# Designing a nanobody against the ferritin-like protein YciE

Target, the ferritin-like metal-binding protein YciE from Balneolaceae: MEKEKLQDYTTDLYALLKHTQKAVKTQKSSSKVDHTKAVDLLHDIDVALTEQLNEFDGMEDLLNDGTASTIKEKLATVSGSLAGLMDTQREDPVSKMLRDDYTALSMIASGYTMLHTAALGAGEDHLAEFTKSSLTTIAALITETSRVMPHVVASELDVEQIAEAAETNTQECWNPETMMAEA

Starting binder, a 125-residue nanobody (VHH): QVQLVESGGGSVQAGGSLRLSCAASGQILSIFVMGWFRQAPGKEREGVAALKTLTGKTYYADSVKGRFTVSLDNAKNTVYLQMNSLKPEDTALYYCAAARLLGIDFFDPNGYDYWGQGTQVTVSA

Co-folded model of the target and the binder:
């Protein structure tokens, strides 16, 4: 029972990672992606997803789903369920690409949280450590995406001079405790 | 819960070279940026170089481009700053810093969560 849940959560997450990686590689090939911060962000995401997928590839017993869909069926289900999200077109504005990236990374973060919880419950210490480390990376990428978005939007709207203010203002909404106390 | 320990400082004549080391220990899997800062007497702490741990991409202040190289040895969890063609103006206390966030200003000390004690570099004319 616990093994079946680990396999189910792993294969669902693997399929989401794979779908997201494919979409990010397509985004990187778009000629619209020329803002330095966006290029760096997409590279960071691609490297992280590639490394996490490689680690999962070494966990063949978790990818072998004896009672659930195969990886191929899981990939097809994810692609169908995410129709419209991460359906990346090379002509899409970069702001739409980053919005989709943020959404997909958030779903991945939840997938890692689910798998980490199941791993702890099953006493799978290596998997628990891997999922926590991976979630830490995904959280950093979500944060990076949110910091880059104002710069991309300001560039698209030809108002680059307000990008740093927009980044600061929007980041304050997530971390109100880090604001200085009133004097 | 990350400790940073710098070493490799010392005295050198202008035109010389030094290599600084920064050994990281603790919960290092949460570190995404390593930076080098310096502070000369009576001046503000300034960013010198930075490295993203995920990708290995490096960033340099204009004053050190082409002379300094930052690198990472993942097996030893150690960041290096190779300083070549040293000038008297490079004289400062050099600090290693680490950040848990990727989207920071690499040369703003406020973006960094962990700091070493510093190692002195002195460049004589």
């Amino acid at each position: 029972m616990e093994k079946e849940k680990l396999q189910d959560y792993t294969t669902d997450l693997y399929a989401l990672l794979k779908h997201t990686q494919k979409a990010v590689k397509t985004q990187k090939s778009s000629s619209k992606v020329d803002h330095t911060k966006a290029v760096d962000l997409l590279h960071d995401i691609d490297v992280a997803l590639t490394e996490q997928l490689n680690e999962f590839d070494g966990m063949e017993d978790l990818l072998n789903d004896g009672t659930a869909s195969t990886i191929k069926e899981k990939l097809a289900t994810v692609s169908g369920s995410l129709a419209g999200l991460m359906d990346t077109q090379r002509e899409d504005p970069v702001s739409k690409m980053l919005r989709d990236d943020y959404t997909a990374l958030s779903m991945i973060a939840s997938g890692y949280t689910m798998l980490h919880t199941a791993a702890l419950g099953a006493g799978e210490d290596h998997l628990a450590e891997f999922t926590k480390s991976s979630l830490t990376t995904i959280a950093a990428l979500i944060t990076e995406t949110s910091r880059v978005m104002p710069h991309v939007v300001a560039s698209e709207l030809d108002v680059e001079q307000i990008a740093e203010a927009a980044e600061t203002n929007t980041q304050e909404c997530w971390n109100p405790e880090t604001m200085m106390a009133e004097a | 819960q990350v400790q940073l320990v710098e070493s490799g400082g010392g005295s050198v004549q202008a035109g010389g070279s030094l290599r600084l080391s920064c050994a990281a220990s603790g919960q290092i899997l949460s570190i995404f940026v390593m930076g080098w800062f310096r502070q000369a007497p009576g001046k503000e702490r300034e960013g010198v170089a930075a490295l993203k741990t995920l990708t290995g991409k490096t960033y340099y202040a204009d004053s050190v481009k082409g002379r300094f190289t930052v690198s990472l040895d993942n097996a030893k969890n150690t960041v290096y700053l190779q300083m070549n063609s040293l000038k008297p103006e490079d004289t400062a206390l050099y600090y290693c810093a680490a950040a848990r966030l990727l989207g920071i200003d690499f040369f703003d000390p406020n973006g960094y969560d962990y700091w070493g004690q510093g190692t002195q570099v002195t460049v004589s004319a």

The site lies on the target's helices. One stretch contributes D40, H43, D44, V47, A48 and E51, and another contributes T136, T137, A140, L141, E144 and R147, with E167 further along the chain. The surface is largely acidic, with some small or hydrophobic side chains among the charges.

All structures and outcomes here are computed, with each design judged on its predicted interface, and none is measured. Residues are numbered sequentially along each chain, without an antibody numbering scheme. Each round makes one or more substitutions in the parent, the best design up to that point. The first parent is the starting nanobody, which cannot be placed on the target with confidence.

## Round 1: G111E

With G111E in the binder's CDR3, predicted affinity rises. The nanobody now takes up a defined position, in which E111 forms a salt bridge with target R147. Glycine has no side chain to offer, whereas glutamate can reach a positive charge on this mostly negative surface. That pairing plausibly helps anchor the loop. The variant becomes the parent.

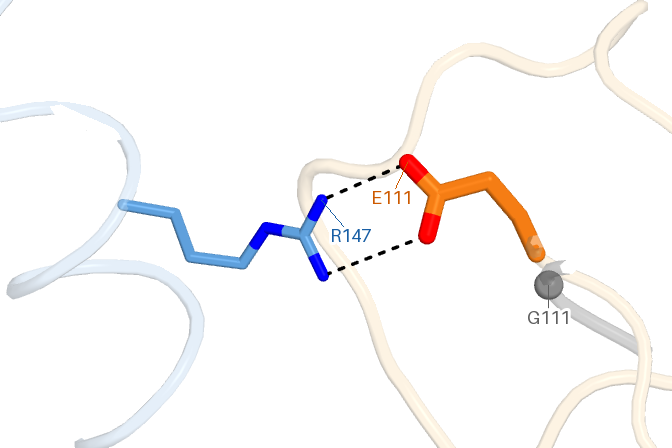
G111E beside target R147, with the old residue in gray, the new side chain in orange and the target's residues in blue. Here and below, any dashes link polar atoms that lie close in one sampled model; the text counts only contacts that most of the models share.

## Round 2: L54Y/T55D/G103A

The combination L54Y/T55D/G103A underperforms badly in silico. In the parent's CDR2, L54 rests against target D44, V47 and A48, and T55 against H43, D44 and V47. G103, in CDR3, only grazes target E144, R147 and E167.

The variant has no reliable placement. Tyrosine adds bulk, aspartate brings a negative charge toward target D44, and alanine restricts a flexible backbone. Any of these could contribute, and the parent is kept.

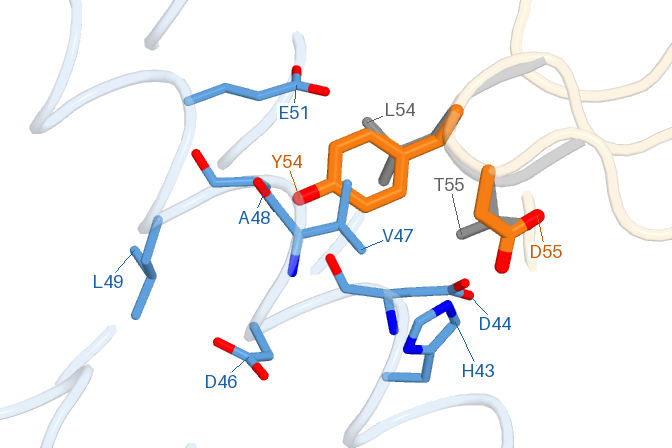
L54Y/T55D overlaid on the parent's pose, with target residues including H43, D44, V47 and A48.

## Round 3: F32I

Predicted affinity falls sharply with F32I in CDR1. The parent's F32 lies against target T136, T137 and A140, small side chains that leave room for a broad ring. Isoleucine is also hydrophobic, but it is shorter and branches close to the backbone, and with it the binding mode becomes uncertain. Shape and reach appear to matter here, so F32 stays.

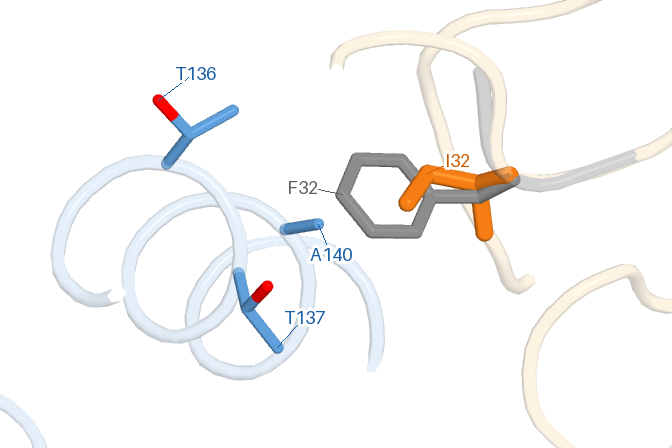
F32I overlaid on the parent's pose, facing target T136, T137 and A140.

## Round 4: K52S

For K52S in CDR2, predicted affinity is much lower. K52 forms a salt bridge with target D44, an acid that binder L54 and T55 also touch. Serine has neither the charge nor the length to replace lysine, and the variant finds no dependable position. The salt bridge probably helps hold CDR2 against this helix, and K52 is retained.

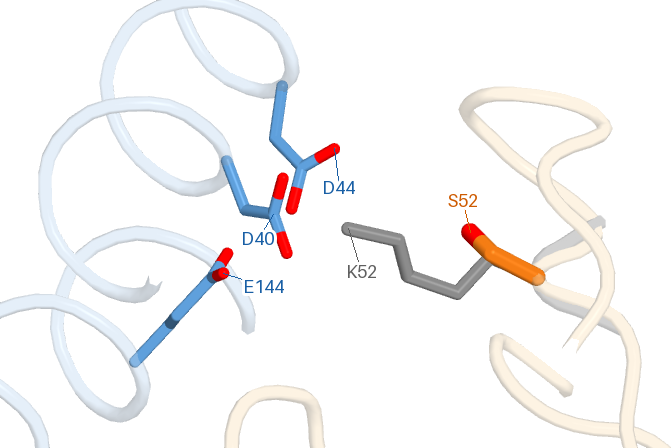
K52S overlaid on the parent's pose, near target D40, D44 and E144.

## Round 5: L54N

L54N underperforms the parent in silico. Leucine covers target V47 and A48, a small nonpolar patch beside D44, while the asparagine variant cannot be positioned with confidence. The two side chains are of comparable size, but an amide needs hydrogen-bond partners that valine and alanine side chains cannot supply. Lost hydrophobic contact is a likely cause, and leucine stays.

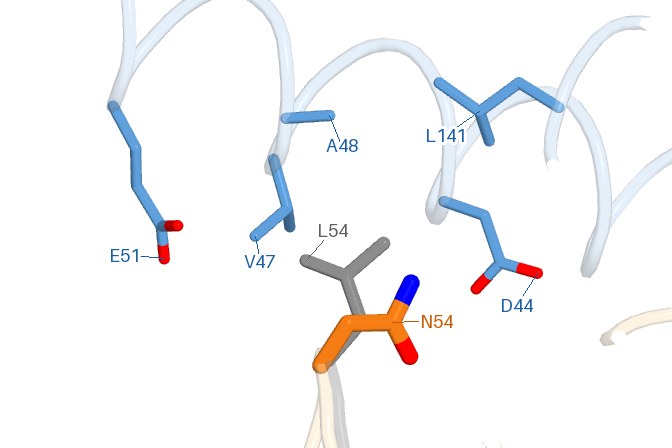
L54N overlaid on the parent's pose, among target D44, V47, A48, E51 and L141.

## Round 6: T55R

Predicted affinity drops steeply with T55R. The compact threonine sits against target H43, D44 and V47, and with arginine the model no longer settles on a binding mode. A positive charge might seem suited to an acidic helix, but this position probably has too little room for so long a side chain. The parent is unchanged.

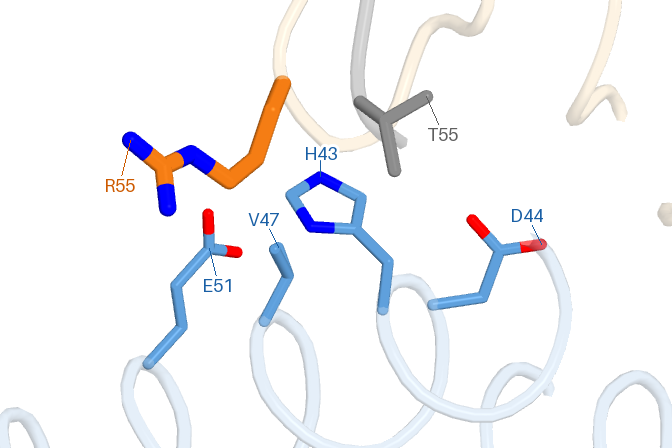
T55R with target H43, D44, V47 and E51.

## Round 7: G103D

G103D gives a far lower predicted affinity. The parent's glycine makes only glancing contact with target E144, R147 and E167, yet replacing it leaves the nanobody's placement in doubt. Aspartate could be repelled by the nearby glutamates, or the loop may need a backbone shape that glycine adopts most easily. The contacts do not separate these explanations. G103 is kept.

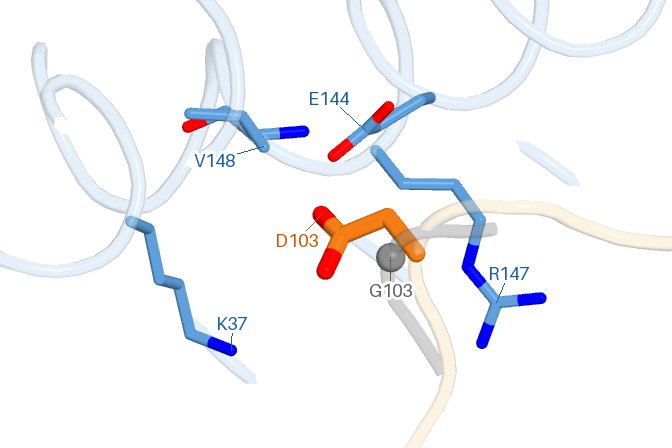
G103D overlaid on the parent's pose, near target K37, E144, R147 and V148.

## Round 8: K52H/L54K/T55N

K52H/L54K/T55N, all in CDR2, underperforms by a wide margin in silico. Histidine is shorter than lysine and mostly neutral, a poor substitute in the salt bridge to target D44. Lysine at 54 brings a charge to the patch at target V47 and A48, and asparagine at 55 lacks threonine's methyl group. No trustworthy arrangement emerges, and the loss cannot be assigned to one substitution. None is carried forward.

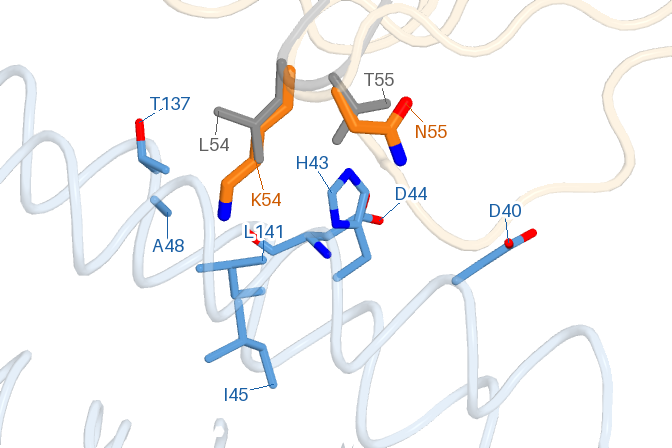
L54K/T55N overlaid on the parent's pose, with target residues including D40, H43, D44 and A48.

## Round 9: L54F

With L54F, predicted affinity is lower. Phenylalanine preserves the hydrophobic character that leucine presents to target V47 and A48, but the complex is no longer confidently modelled. Together with L54N, this suggests that the position needs both a nonpolar surface and the right shape, which a rigid ring may not provide. L54 remains.

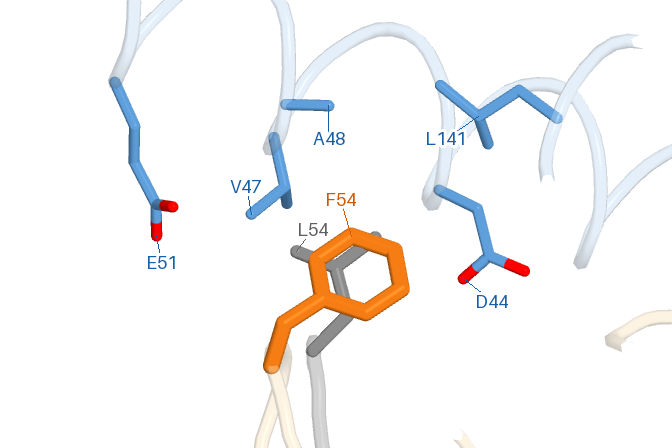
L54F among target D44, V47, A48, E51 and L141.

## Round 10: L29Y/S30T/L102Y

A large fall in predicted affinity follows L29Y/S30T/L102Y. In the parent's CDR1, L29 brushes target S133 and T136, and S30 brushes T136. In CDR3, L102 leans on target E144. All three replacements are larger, and the variant has no well-defined position. Crowding is plausible, although its source cannot be singled out. The parent stands.

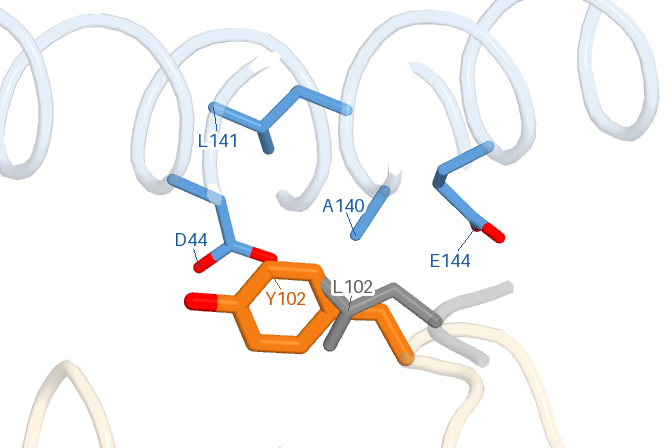
L102Y with target D44, A140, L141 and E144.

## Round 11: L101R

L101R in CDR3 outperforms the parent in silico. Leucine sits against target T143, whereas arginine makes only light contact with it, so the local contacts do not explain the gain. Added positive charge may suit the acidic surface as a whole. The loop may also settle differently, since the backbone of binder G103 now hydrogen-bonds to target R147. This variant becomes the parent.

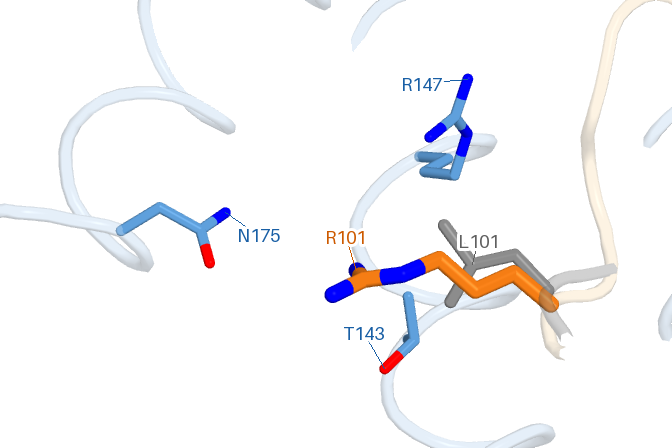
L101R near target T143, R147 and N175.

## Round 12: T55S/L102S/G103A

Predicted affinity is far lower for T55S/L102S/G103A, and the binding mode becomes uncertain. The serines remove nonpolar surface from T55, which meets target H43, D44 and V47, and from L102, which meets target E144. Alanine at 103 could disturb the backbone hydrogen bond to target R147. Each is a possible cause, and all three are discarded.

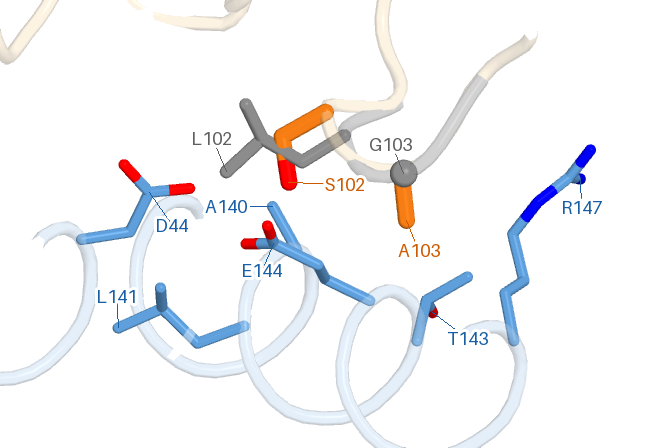
L102S/G103A overlaid on the parent's pose, with target residues including A140, L141, E144 and R147.

## Round 13: T55R

T55R, now in the parent carrying R101, again underperforms heavily in silico. Threonine's fit against target H43, D44 and V47 gives way to an unresolved placement. The same result in both backgrounds supports the inference that arginine suits this position poorly, and T55 stays.

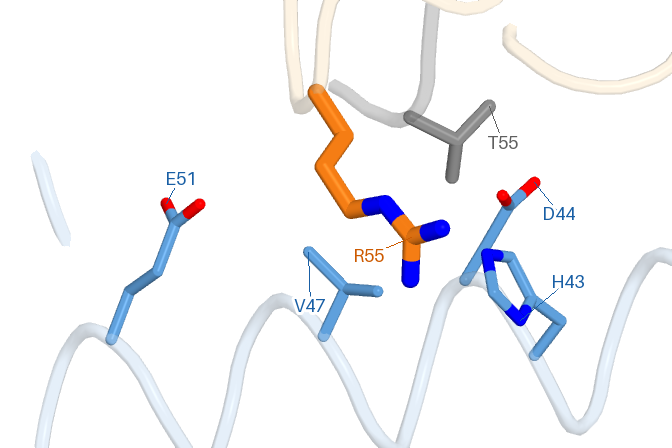
T55R alongside target H43, D44, V47 and E51.

## Round 14: I104T

I104T in CDR3 leaves predicted affinity essentially unchanged. Isoleucine only skims target R147. Threonine lies against target K37 and R147, hydrogen-bonds to E167, and makes a backbone hydrogen bond with K37. Elsewhere, binder K52 gains a salt bridge to target E144, while G103 loses its hydrogen bond to R147.

The gains may be offset by that loss, or by the cost of stripping water from polar groups. Extra contacts need not improve a design, and the parent keeps I104.

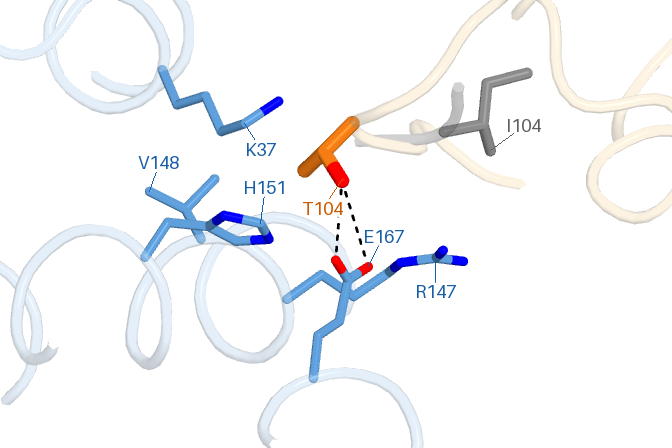
I104T with target K37, R147, V148, H151 and E167.

## Round 15: I28T

Predicted affinity rises with I28T in CDR1. Neither isoleucine nor threonine makes a persistent contact with the target, so the contacts offer no explanation. An indirect effect on the loop's conformation is possible. The substitution is carried forward.

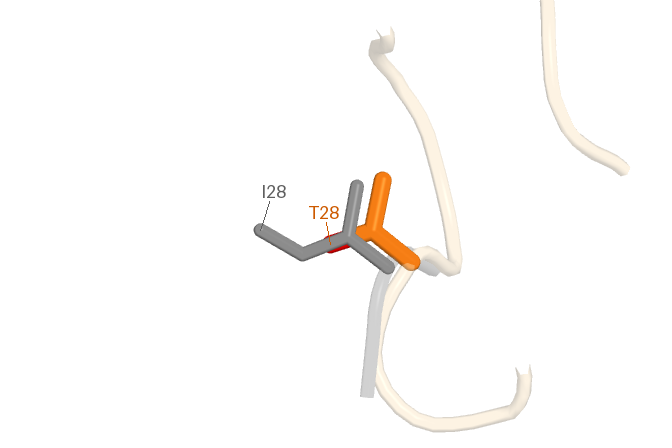
I28T, with no target residue close enough to be shown.

## Round 16: L29N/R100P/F106Y

L29N/R100P/F106Y gives a higher predicted affinity. In CDR1, L29 lightly touches target S133 and T136, and N29 keeps only the touch on T136. Positions 100 and 106 in CDR3 have no lasting contact with the target before or after. Proline might stiffen the loop, and the other substitutions add polarity, but the contacts do not account for the gain or credit any one change. All three are kept.

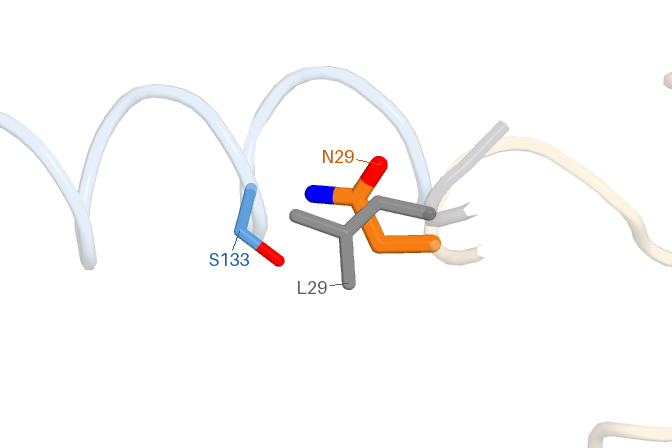
L29N near target S133.

## The resulting design

The best design overall comes from round 16 and carries I28T/L29N/R100P/L101R/F106Y/G111E. It far outperforms the starting nanobody in silico, although its predicted interface is only moderately confident.

Final sequence: QVQLVESGGGSVQAGGSLRLSCAASGQTNSIFVMGWFRQAPGKEREGVAALKTLTGKTYYADSVKGRFTVSLDNAKNTVYLQMNSLKPEDTALYYCAAAPRLGIDYFDPNEYDYWGQGTQVTVSA

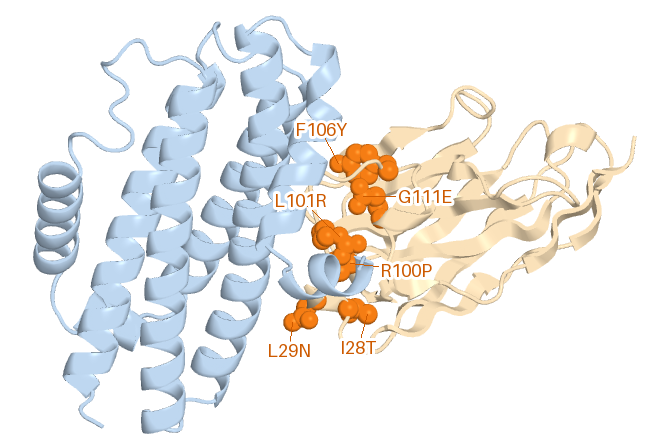
The final complex, with the target in pale blue, the binder in pale orange and the side chains that differ from the start as orange spheres.

## What the target wants from a binder

The predictions favor complementary charges at specific points: binder K52 paired with target D44, and E111 with target R147. Binder K57 also forms a salt bridge with target D40, though it is never varied. R101 is favored over leucine despite lying near the like charge of target R147 in the final model.

The favored nonpolar contacts depend on shape. They are an aromatic F32 over target T136, T137 and A140, an aliphatic L54 on V47 and A48, and a compact T55 against H43, D44 and V47. In CDR3, G103 offers its backbone to target R147, and L102 rests on E144, although L102 is changed only alongside other residues.

The predictions argue against trading the ring at 32 for isoleucine, removing the lysine at 52, placing an amide or a ring at 54, arginine at 55, or aspartate at 103. They favor preserving this core and exploring the loop positions around it, where gains can appear without new direct contacts.